# Side-chain swaps in a nanobody against HlyU

The target was the transcriptional activator HlyU from Gammaproteobacteria.

Target sequence: MLGKWFKSLLGGSSSDDGSASGQGGPADTAATIEYQGFSIEAAPIPEGGQFRTAGFISGDNDGESKRIQFIRADTTGDRDSAIEHSLAKGKQIVDEQGKALLKRDYL

Starting nanobody, numbered sequentially along the chain: DVQLQESGGGLVQAGGSLRLSCAASGSLLSMEEVGWWRQAPGKEREFVARIDKSGSIRLADSVKGRFTISIDSAENTLALQMNRLKPEDTAVYYCFAIDGDPYWGQGTQVTVSS

The two are predicted to dock like this:
């Protein structure tokens, strides 16, 4: 159900019925990538003129879809940099935890 | 592994005050960051306030002037004083600490009636 769009991350992020729409969650989801069977969304959190590294990792846990938020301490003043940092952190979490991450309530 | 436990939530009328407290099993002063987040039904967790390891405080714009965050180092507790509460402050409030890995409390409900 993800929207696709963002020019550099246009990989089929949403495909309900083929009526694709750009992602456009408000300040929530700015970009989405697929990584090792997971979907990683960059969703930096605005924090007093800064953007906190944050996002979501989604995957299938034995037929049950899971979407789990990760939040880190790092902030940056540039939203595009925060998006890049959030995607990189999501990949790192997948690399470190693998499928076990789907058993957690937060990352 | 740090365990966090919130208390002090409840029902309050708009304009009222509440003080939340968070007891921690590990030293709060040694953390990279400690703070409070909140989650209204159907929404993601929203930043409220934090103290970083340098003692620098940041508050969300929506609560500046109304909320105060502090650490009692002797009791190893994190507090959130919430004044002039509004119905939009209604949420589950979570104590948060991070030092590489994040740690979350189980949450305490705050309900502000109009």
């Amino acid at each position: 159900m993800l929207g696709k769009w963002f020019k550099s991350l246009l990989g089929g992020s949403s495909s309900d019925d083929g009526s694709a729409s750009g992602q456009g969650g408000p300040a929530d989801t700015a970009a989405t990538i697929e990584y090792q069977g997971f979907s990683i969304e960059a969703a930096p959190i605005p924090e007093g003129g800064q953007f906190r590294t944050a996002g979501f990792i989604s995957g299938d846990n034995d037929g049950e879809s899971k979407r789990i938020q990760f939040i880190r301490a790092d902030t940056t003043g540039d939203r595009d940099s925060a998006i890049e940092h959030s995607l990189a952190k999501g990949k790192q979490i997948v690399d470190e935890q693998g499928k076990a991450l789907l058993k957690r309530d937060y990352l | 592994d740090v365990q966090l436990q919130e208390s002090g939530g409840g029902l309050v009328q708009a304009g009222g005050s509440l003080r939340l407290s968070c007891a921690a099993s590990g030293s709060l002063l040694s953390m990279e960051e400690v703070g409070w987040w909140r989650q209204a039904p159907g929404k993601e967790r929203e930043f409220v306030a934090r103290i970083d390891k340098s003692g620098s405080i940041r508050l969300a714009d929506s609560v500046k002037g109304r909320f105060t965050i502090s650490i009692d180092s002797a009791e190893n507790t994190l507090a959130l004083q919430m004044n002039r509460l509004k119905p939009e402050d209604t949420a589950v409030y979570y104590c948060f600490a991070i030092d590489g890995d994040p740690y979350w409390g189980q949450g305490t409900q705050v309900t502000v009636s109009s």

All structures and binding outcomes here were computed, not measured.

## E33V, I98L and P102N

The binder's Glu33, in CDR1, formed a salt bridge with target Arg52. In CDR3, Ile98 rested against target Arg72 and Ala73, and Pro102 against Arg72.

For binding, these swaps were predicted to be very harmful, and the starting design stayed. No reliable pose emerged, perhaps because valine could not pair with Arg52, though any of the swaps could have been responsible.

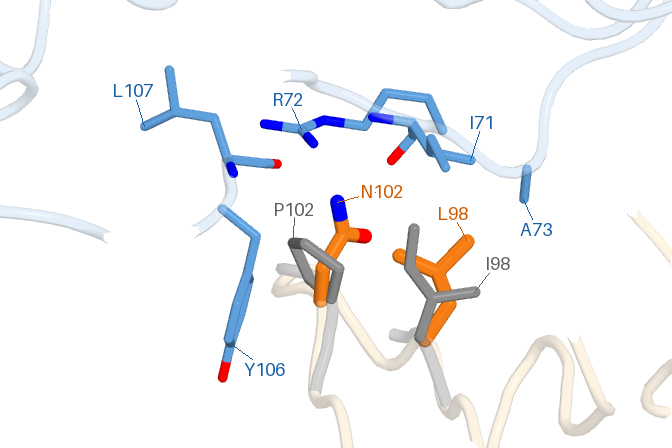
I98L and P102N overlaid on the earlier pose near target Arg72 and Ala73, with old side chains gray, new ones orange and target residues blue. The close-ups each come from a single predicted structure, whose polar contacts are dashed; the discussion ignores those that don't recur across predictions.

## G100R and D101W

In the binder's CDR3, Gly100 grazed target Arg72, and Asp101 had no lasting contact.

The prediction was an improvement, making this the best design so far. Arg100 formed a salt bridge with target Glu96, while Trp101 lay against target Gln97, Arg104 and Leu107. A complementary charge and a broad aromatic ring probably outweighed losses elsewhere, including binder Glu44's salt bridge to target Arg67.

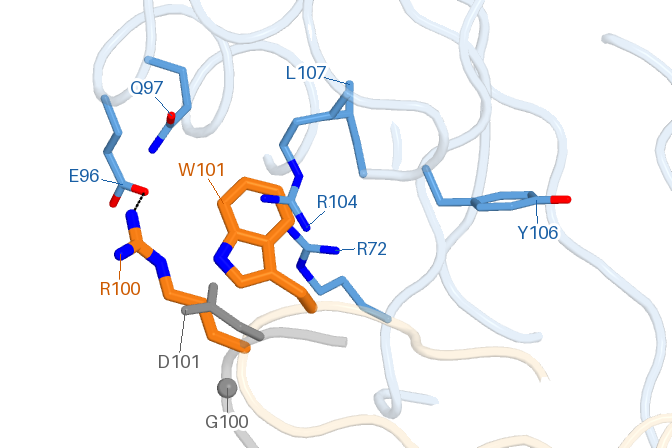
G100R and D101W beside target Glu96, Gln97, Arg104 and Leu107.

## L29S, F96M and R100K

The binder's Leu29, in CDR1, made no consistent contact. In CDR3, Phe96 brushed target Arg52 and Ile71, and Arg100 paired with target Glu96.

This candidate showed a gain in predicted affinity, and all three swaps were kept. Ser29 stayed uninvolved and Met96 skimmed Arg52, while Lys100 retained the salt bridge and added a backbone hydrogen bond with target Arg72. The pose shifted, and binder Arg50 hydrogen-bonded to the backbone of target Ala73. The benefit may have come from this overall reseating.

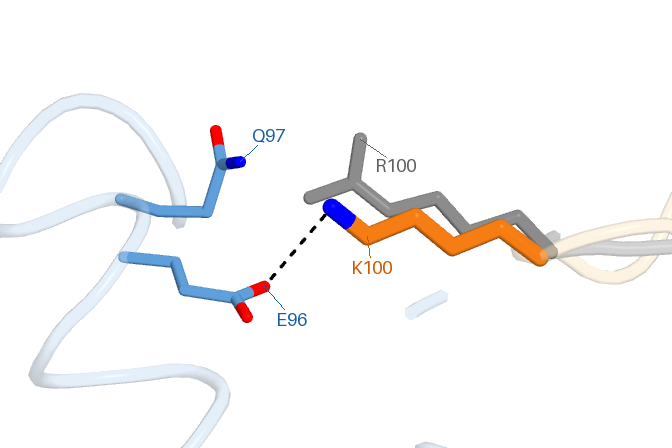
R100K near target Glu96 and Gln97.

## R58A, W101Y and P102D

The binder's Arg58, in CDR2, paired with target Glu47 and leaned on Gln50. Trp101 covered target Gln97, Arg104 and Leu107, and Pro102 now sat against Ile71, Tyr106 and Leu107.

Modelled binding moved sharply downward from the best design so far, and the swaps were dropped. No dependable pose was found. Removing a salt bridge, shrinking a ring and putting a charge against hydrophobic residues were all plausible costs.

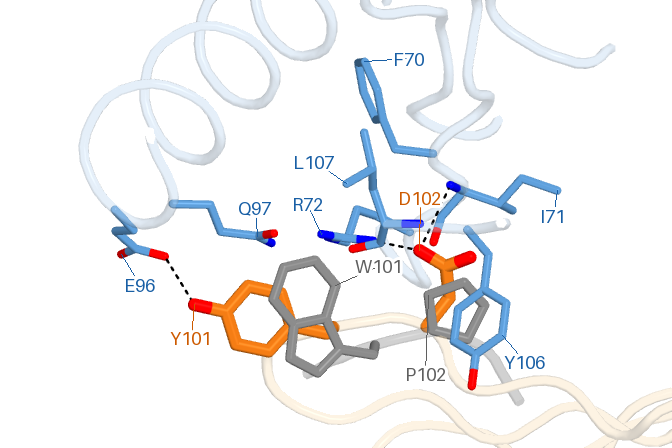
W101Y and P102D near target Ile71, Gln97, Tyr106 and Leu107.

## M96Q, I98E and W101Q

In the binder's CDR3, Met96 skimmed target Arg52, Ile98 met Arg72 and Ala73, and Trp101 covered the Gln97 patch.

With these swaps, contact with the target was expected to weaken greatly, so none was kept. The pose was uncertain. Each swap made the loop more polar, and polar groups are costly to bury without good partners.

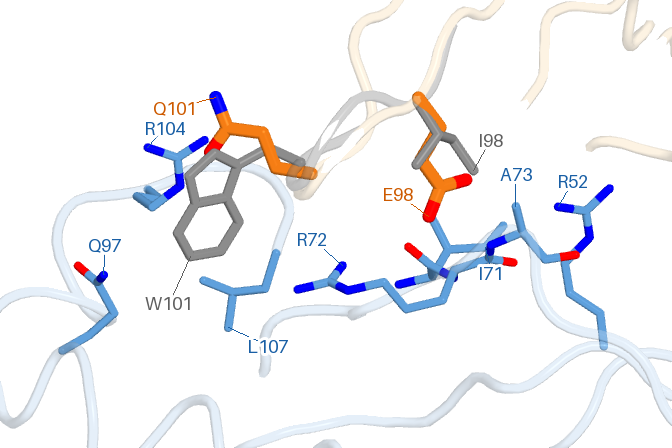
I98E and W101Q overlaid on the earlier pose near target Arg72, Ala73, Gln97 and Leu107.

## E32M and P102Y

The binder's Glu32, in CDR1, only brushed target Ala73. Pro102 nestled against target Ile71, Tyr106 and Leu107.

The complex was predicted to be much less stable, and the candidate was set aside. Met32 still brushed Ala73. Tyr102 kept proline's partners, reached target Gln69 and Phe70, and hydrogen-bonded to Gln69's backbone. However, the pose shifted and binder Arg50 lost its bond to Ala73, suggesting that the rigid ring fitted at the expense of the wider interface.

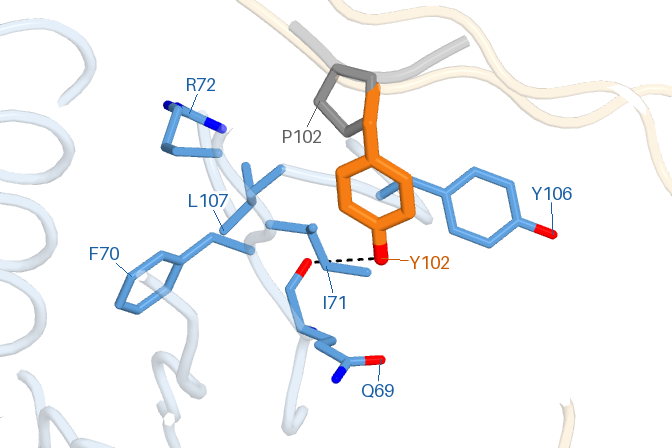
P102Y among target Gln69, Phe70, Ile71, Tyr106 and Leu107.

## E32D, R58K and I98F

The binder's Glu32 grazed target Ala73, Arg58 engaged Glu47 and Gln50, and Ile98 lay against Arg72 and Ala73.

These swaps were computed to be highly damaging to binding and were discarded. No trustworthy pose appeared, although every charge was conserved. Shorter reach at binder position 58 or extra bulk at 98 may have mattered.

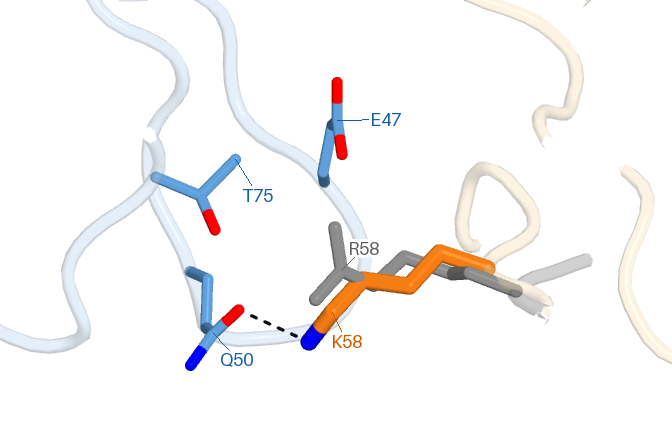
R58K near target Glu47, Gln50 and Thr75.

## E33L, R58I and I98L

The binder's Glu33 and Arg58 held salt bridges to target Arg52 and Glu47, respectively. Ile98 sat against target Arg72 and Ala73.

The model pointed to a severe impairment, leaving the best design so far unchanged. It could not place the binder reliably, plausibly because hydrophobic side chains could replace neither charge pair.

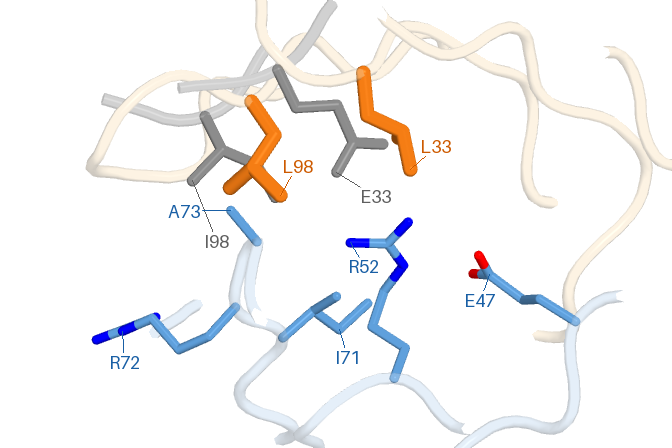
E33L and I98L near target Arg52, Arg72 and Ala73.

## R58F and I98T

Binder Arg58 contacted target Glu47 and Gln50, while binder Ile98 contacted Arg72 and Ala73.

This candidate showed a large loss in predicted affinity and was not kept. The pose was unresolved. Phenylalanine offered Glu47 no positive charge, and threonine kept isoleucine's branching with less nonpolar surface, so either could have contributed.

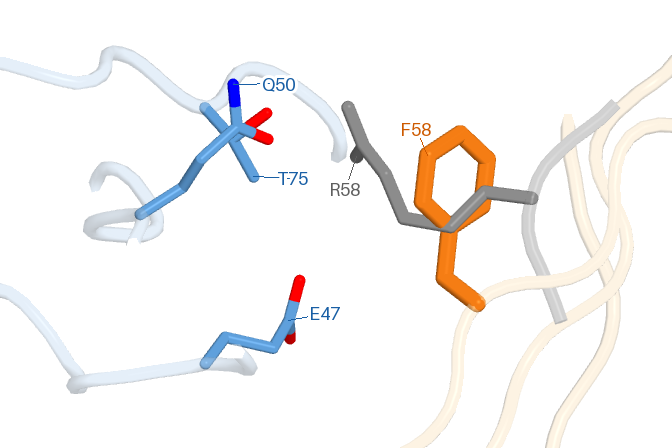
R58F near target Glu47, Gln50 and Thr75.

## I57T and P102M

The binder's Ile57, in CDR2, had no regular partner. Pro102 rested on target Ile71, Tyr106 and Leu107.

Modelled binding moved upward, and this became the best design so far. Thr57 remained out of contact. Met102 spread across target Gln69, Phe70, Ile71 and Tyr106 and formed a backbone-to-backbone hydrogen bond with Leu107. Methionine's flexible chain, and a backbone NH that proline lacks, offered a likely explanation, though the swap was not tested alone. The gain came despite binder Lys100 losing its salt bridge to target Glu96.

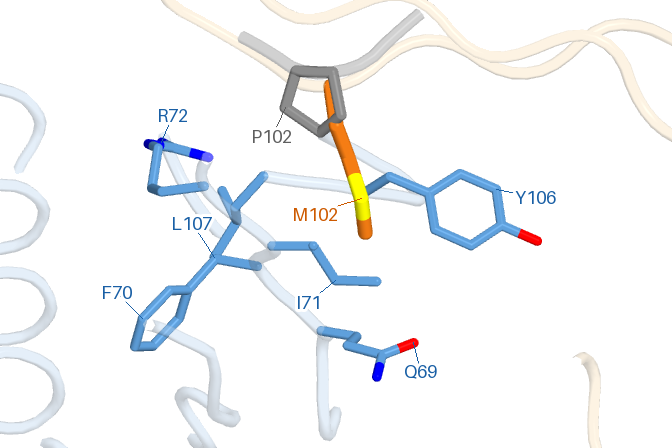
P102M among target Gln69, Phe70, Ile71, Tyr106 and Leu107.

## E32K, E33G and I98V

The binder's Glu32 skimmed target Ala73, Glu33 paired with Arg52, and Ile98 now lay against Ile71 and Arg72.

Binding was expected to weaken drastically, and the swaps were rejected. No convincing pose remained. Turning CDR1's acidic pair into lysine and glycine probably suited this arginine-bearing surface poorly, and valine offered less packing.

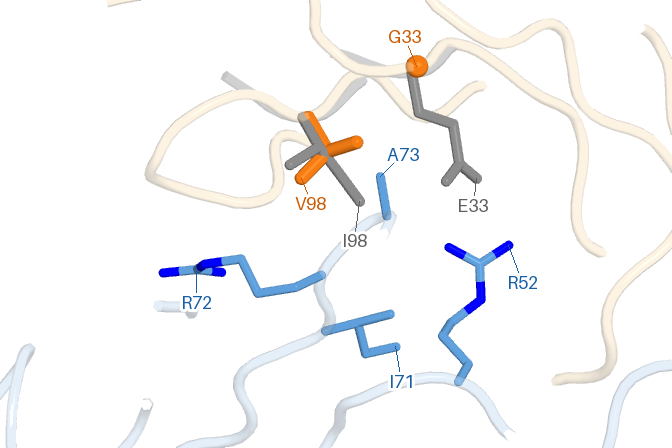
E33G and I98V overlaid on the earlier pose near target Arg52, Ile71 and Arg72.

## I98F and Y103W

In the binder's CDR3, Ile98 fitted against target Ile71 and Arg72, while Tyr103 lightly touched target Arg104.

The predicted complex was far less stable, so neither swap stayed. Without a reliable pose the cause was unclear, though the larger side chains may have crowded the loop.

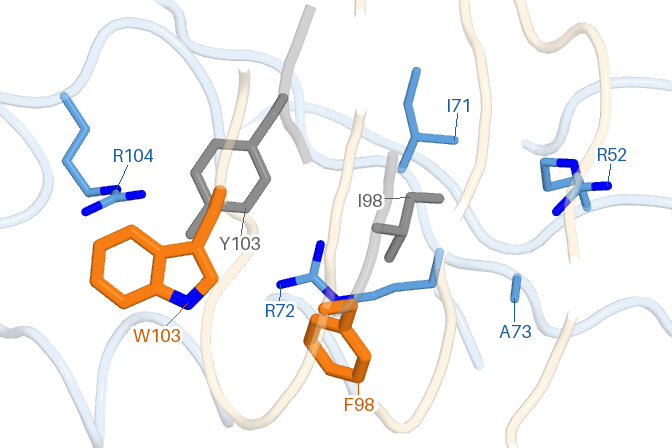
I98F and Y103W near target Ile71, Arg72 and Arg104.

## R50Q and R58Y

Both of these binder CDR2 arginines formed salt bridges with target Glu47. Arg50 also hydrogen-bonded to the backbone of target Ala73, while sitting close to the like-charged Arg52.

The pair was predicted to be very detrimental and was dropped. Gln50 merely rested against Ala73, and Tyr58 found no stable partner. Leaving Glu47 without its salt bridges probably cost more than easing repulsion from Arg52 returned.

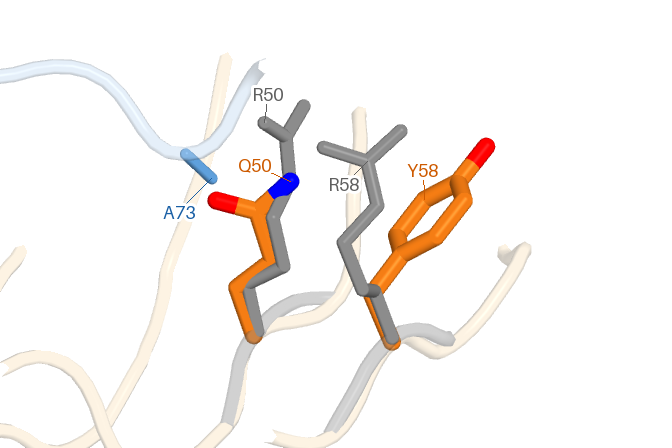
R50Q and R58Y with target Ala73, the old binder overlaid on the new pose.

## K100E and Y103R

The binder's Lys100 made a backbone hydrogen bond with target Arg72, and Tyr103 brushed target Arg104.

The forecast was an impairment, so the best design so far stood. Glu100 kept the backbone bond, but Arg103 made no lasting contact, and binder Asp1 lost a salt bridge to target Arg104. Placing like charges near target Glu96 and Arg104 may have been the problem.

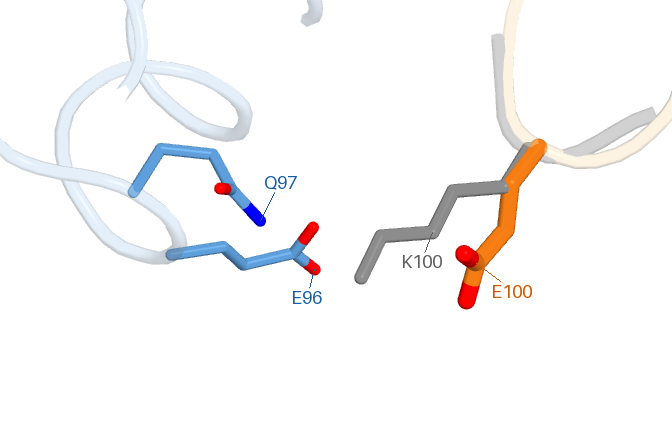
K100E near target Glu96 and Gln97.

## E32W and R50Q

Binder Glu32 grazed target Ala73, while binder Arg50 linked Glu47 and the Ala73 backbone.

Computed affinity showed a large loss, and the candidate was discarded. Trp32 found no steady partner. Gln50 hydrogen-bonded to target Arg52 but gave up both of arginine's links, probably a poor exchange. Binder Arg58 also ended up near the like-charged Arg52.

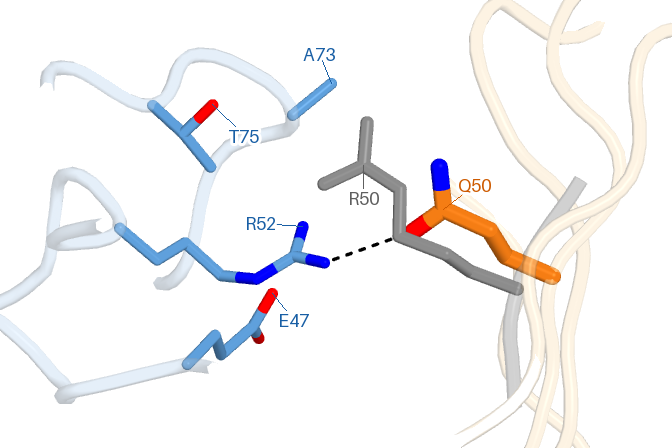
R50Q among target Glu47, Arg52, Ala73 and Thr75.

## M102W and Y103W

The binder's Met102 spanned target Gln69, Phe70, Ile71 and Tyr106 and bonded to Leu107's backbone. Tyr103 skimmed target Arg104.

Per the model, binding moved steeply downward, and neither swap was retained. Trp102 touched Ile71, Tyr106 and Leu107 but lost Gln69, Phe70 and the backbone bond, while Trp103 still only skimmed Arg104. Binder Lys100 regained target Glu96, but binder Asp1 and Trp37 lost contacts. As with tyrosine, a bulky ring at position 102 seemed a poor fit.

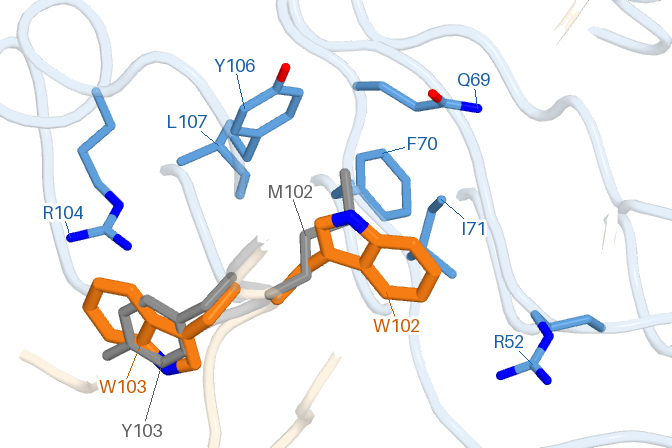
M102W and Y103W near target Ile71, Arg104, Tyr106 and Leu107.

## E32P and E33L

In the binder's CDR1, Glu32 brushed target Ala73 and Glu33 paired with target Arg52.

The interaction was expected to weaken severely, so the swaps were left behind. No credible pose was found. Losing the salt bridge was a likely cause, though proline could also have distorted the loop.

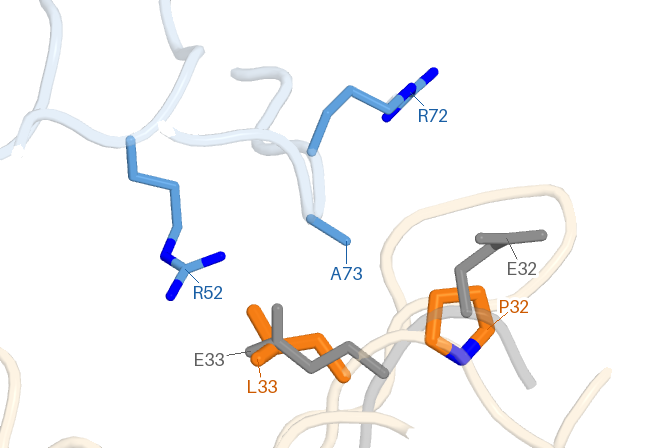
E32P and E33L near target Arg52, Arg72 and Ala73.

## R58A and W101E

Binder Arg58 paired with target Glu47, and binder Trp101 covered Gln97, Arg104 and Leu107.

The modelled complex was much less stable, and the best design so far remained. Neither new residue held a contact. The pose shifted, binder Arg50 lost its bond to target Ala73, and binder Glu33 approached the like-charged target Glu47. Removing anchors from two separate loops probably let the binder slide.

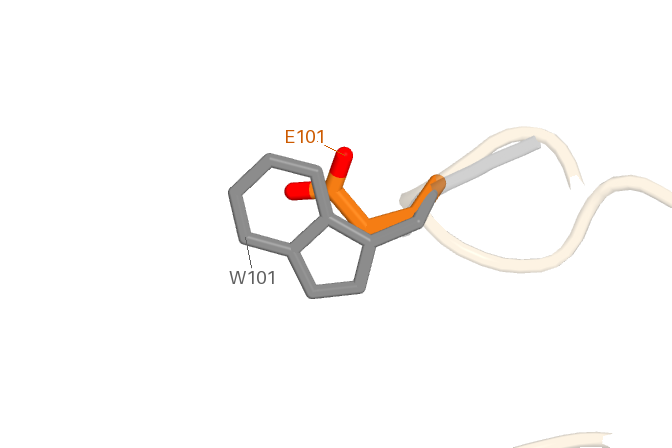
W101E, with the old binder overlaid on the new pose and no target residue close enough to draw.

## What the predictions favor

The best design overall carried L29S, I57T, F96M, G100K, D101W and P102M. It was predicted to bind far better than the starting nanobody, with a confidently modelled interface.

Final sequence: DVQLQESGGGLVQAGGSLRLSCAASGSLSSMEEVGWWRQAPGKEREFVARIDKSGSTRLADSVKGRFTISIDSAENTLALQMNRLKPEDTAVYYCMAIDKWMYWGQGTQVTVSS

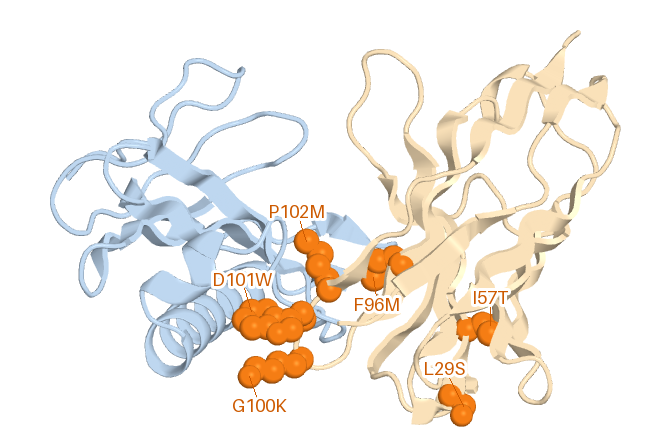
The final complex, with the target pale blue, the binder pale orange and changed side chains as orange spheres.

Because swaps always came in groups, these preferences are inferences. On the polar side, the predictions favor an acidic residue at binder position 33 for target Arg52, and arginines at 50 and 58 for target Glu47, with Arg50 also bonding to the Ala73 backbone.

In the binder's CDR3, they favor isoleucine at 98 against target Ile71 and Arg72, lysine at 100 beside Arg72, and tryptophan at 101 over Gln97, Arg104 and Leu107. Position 102 suits a flexible, nonpolar methionine lying across target Gln69 to Ile71 and Tyr106. The binder's framework adds Trp37 on target Ile45 and Ile71, Phe47 on Glu47, Trp104 on Tyr106, and Asp1 paired with Arg104.

The predictions argue against neutralizing the charges at binder positions 33, 50 and 58, replacing Ile98 or Trp101, or putting polar residues or large rings at 102. Even conservative swaps at 58 and 98 appeared only in candidates with much weaker predicted binding.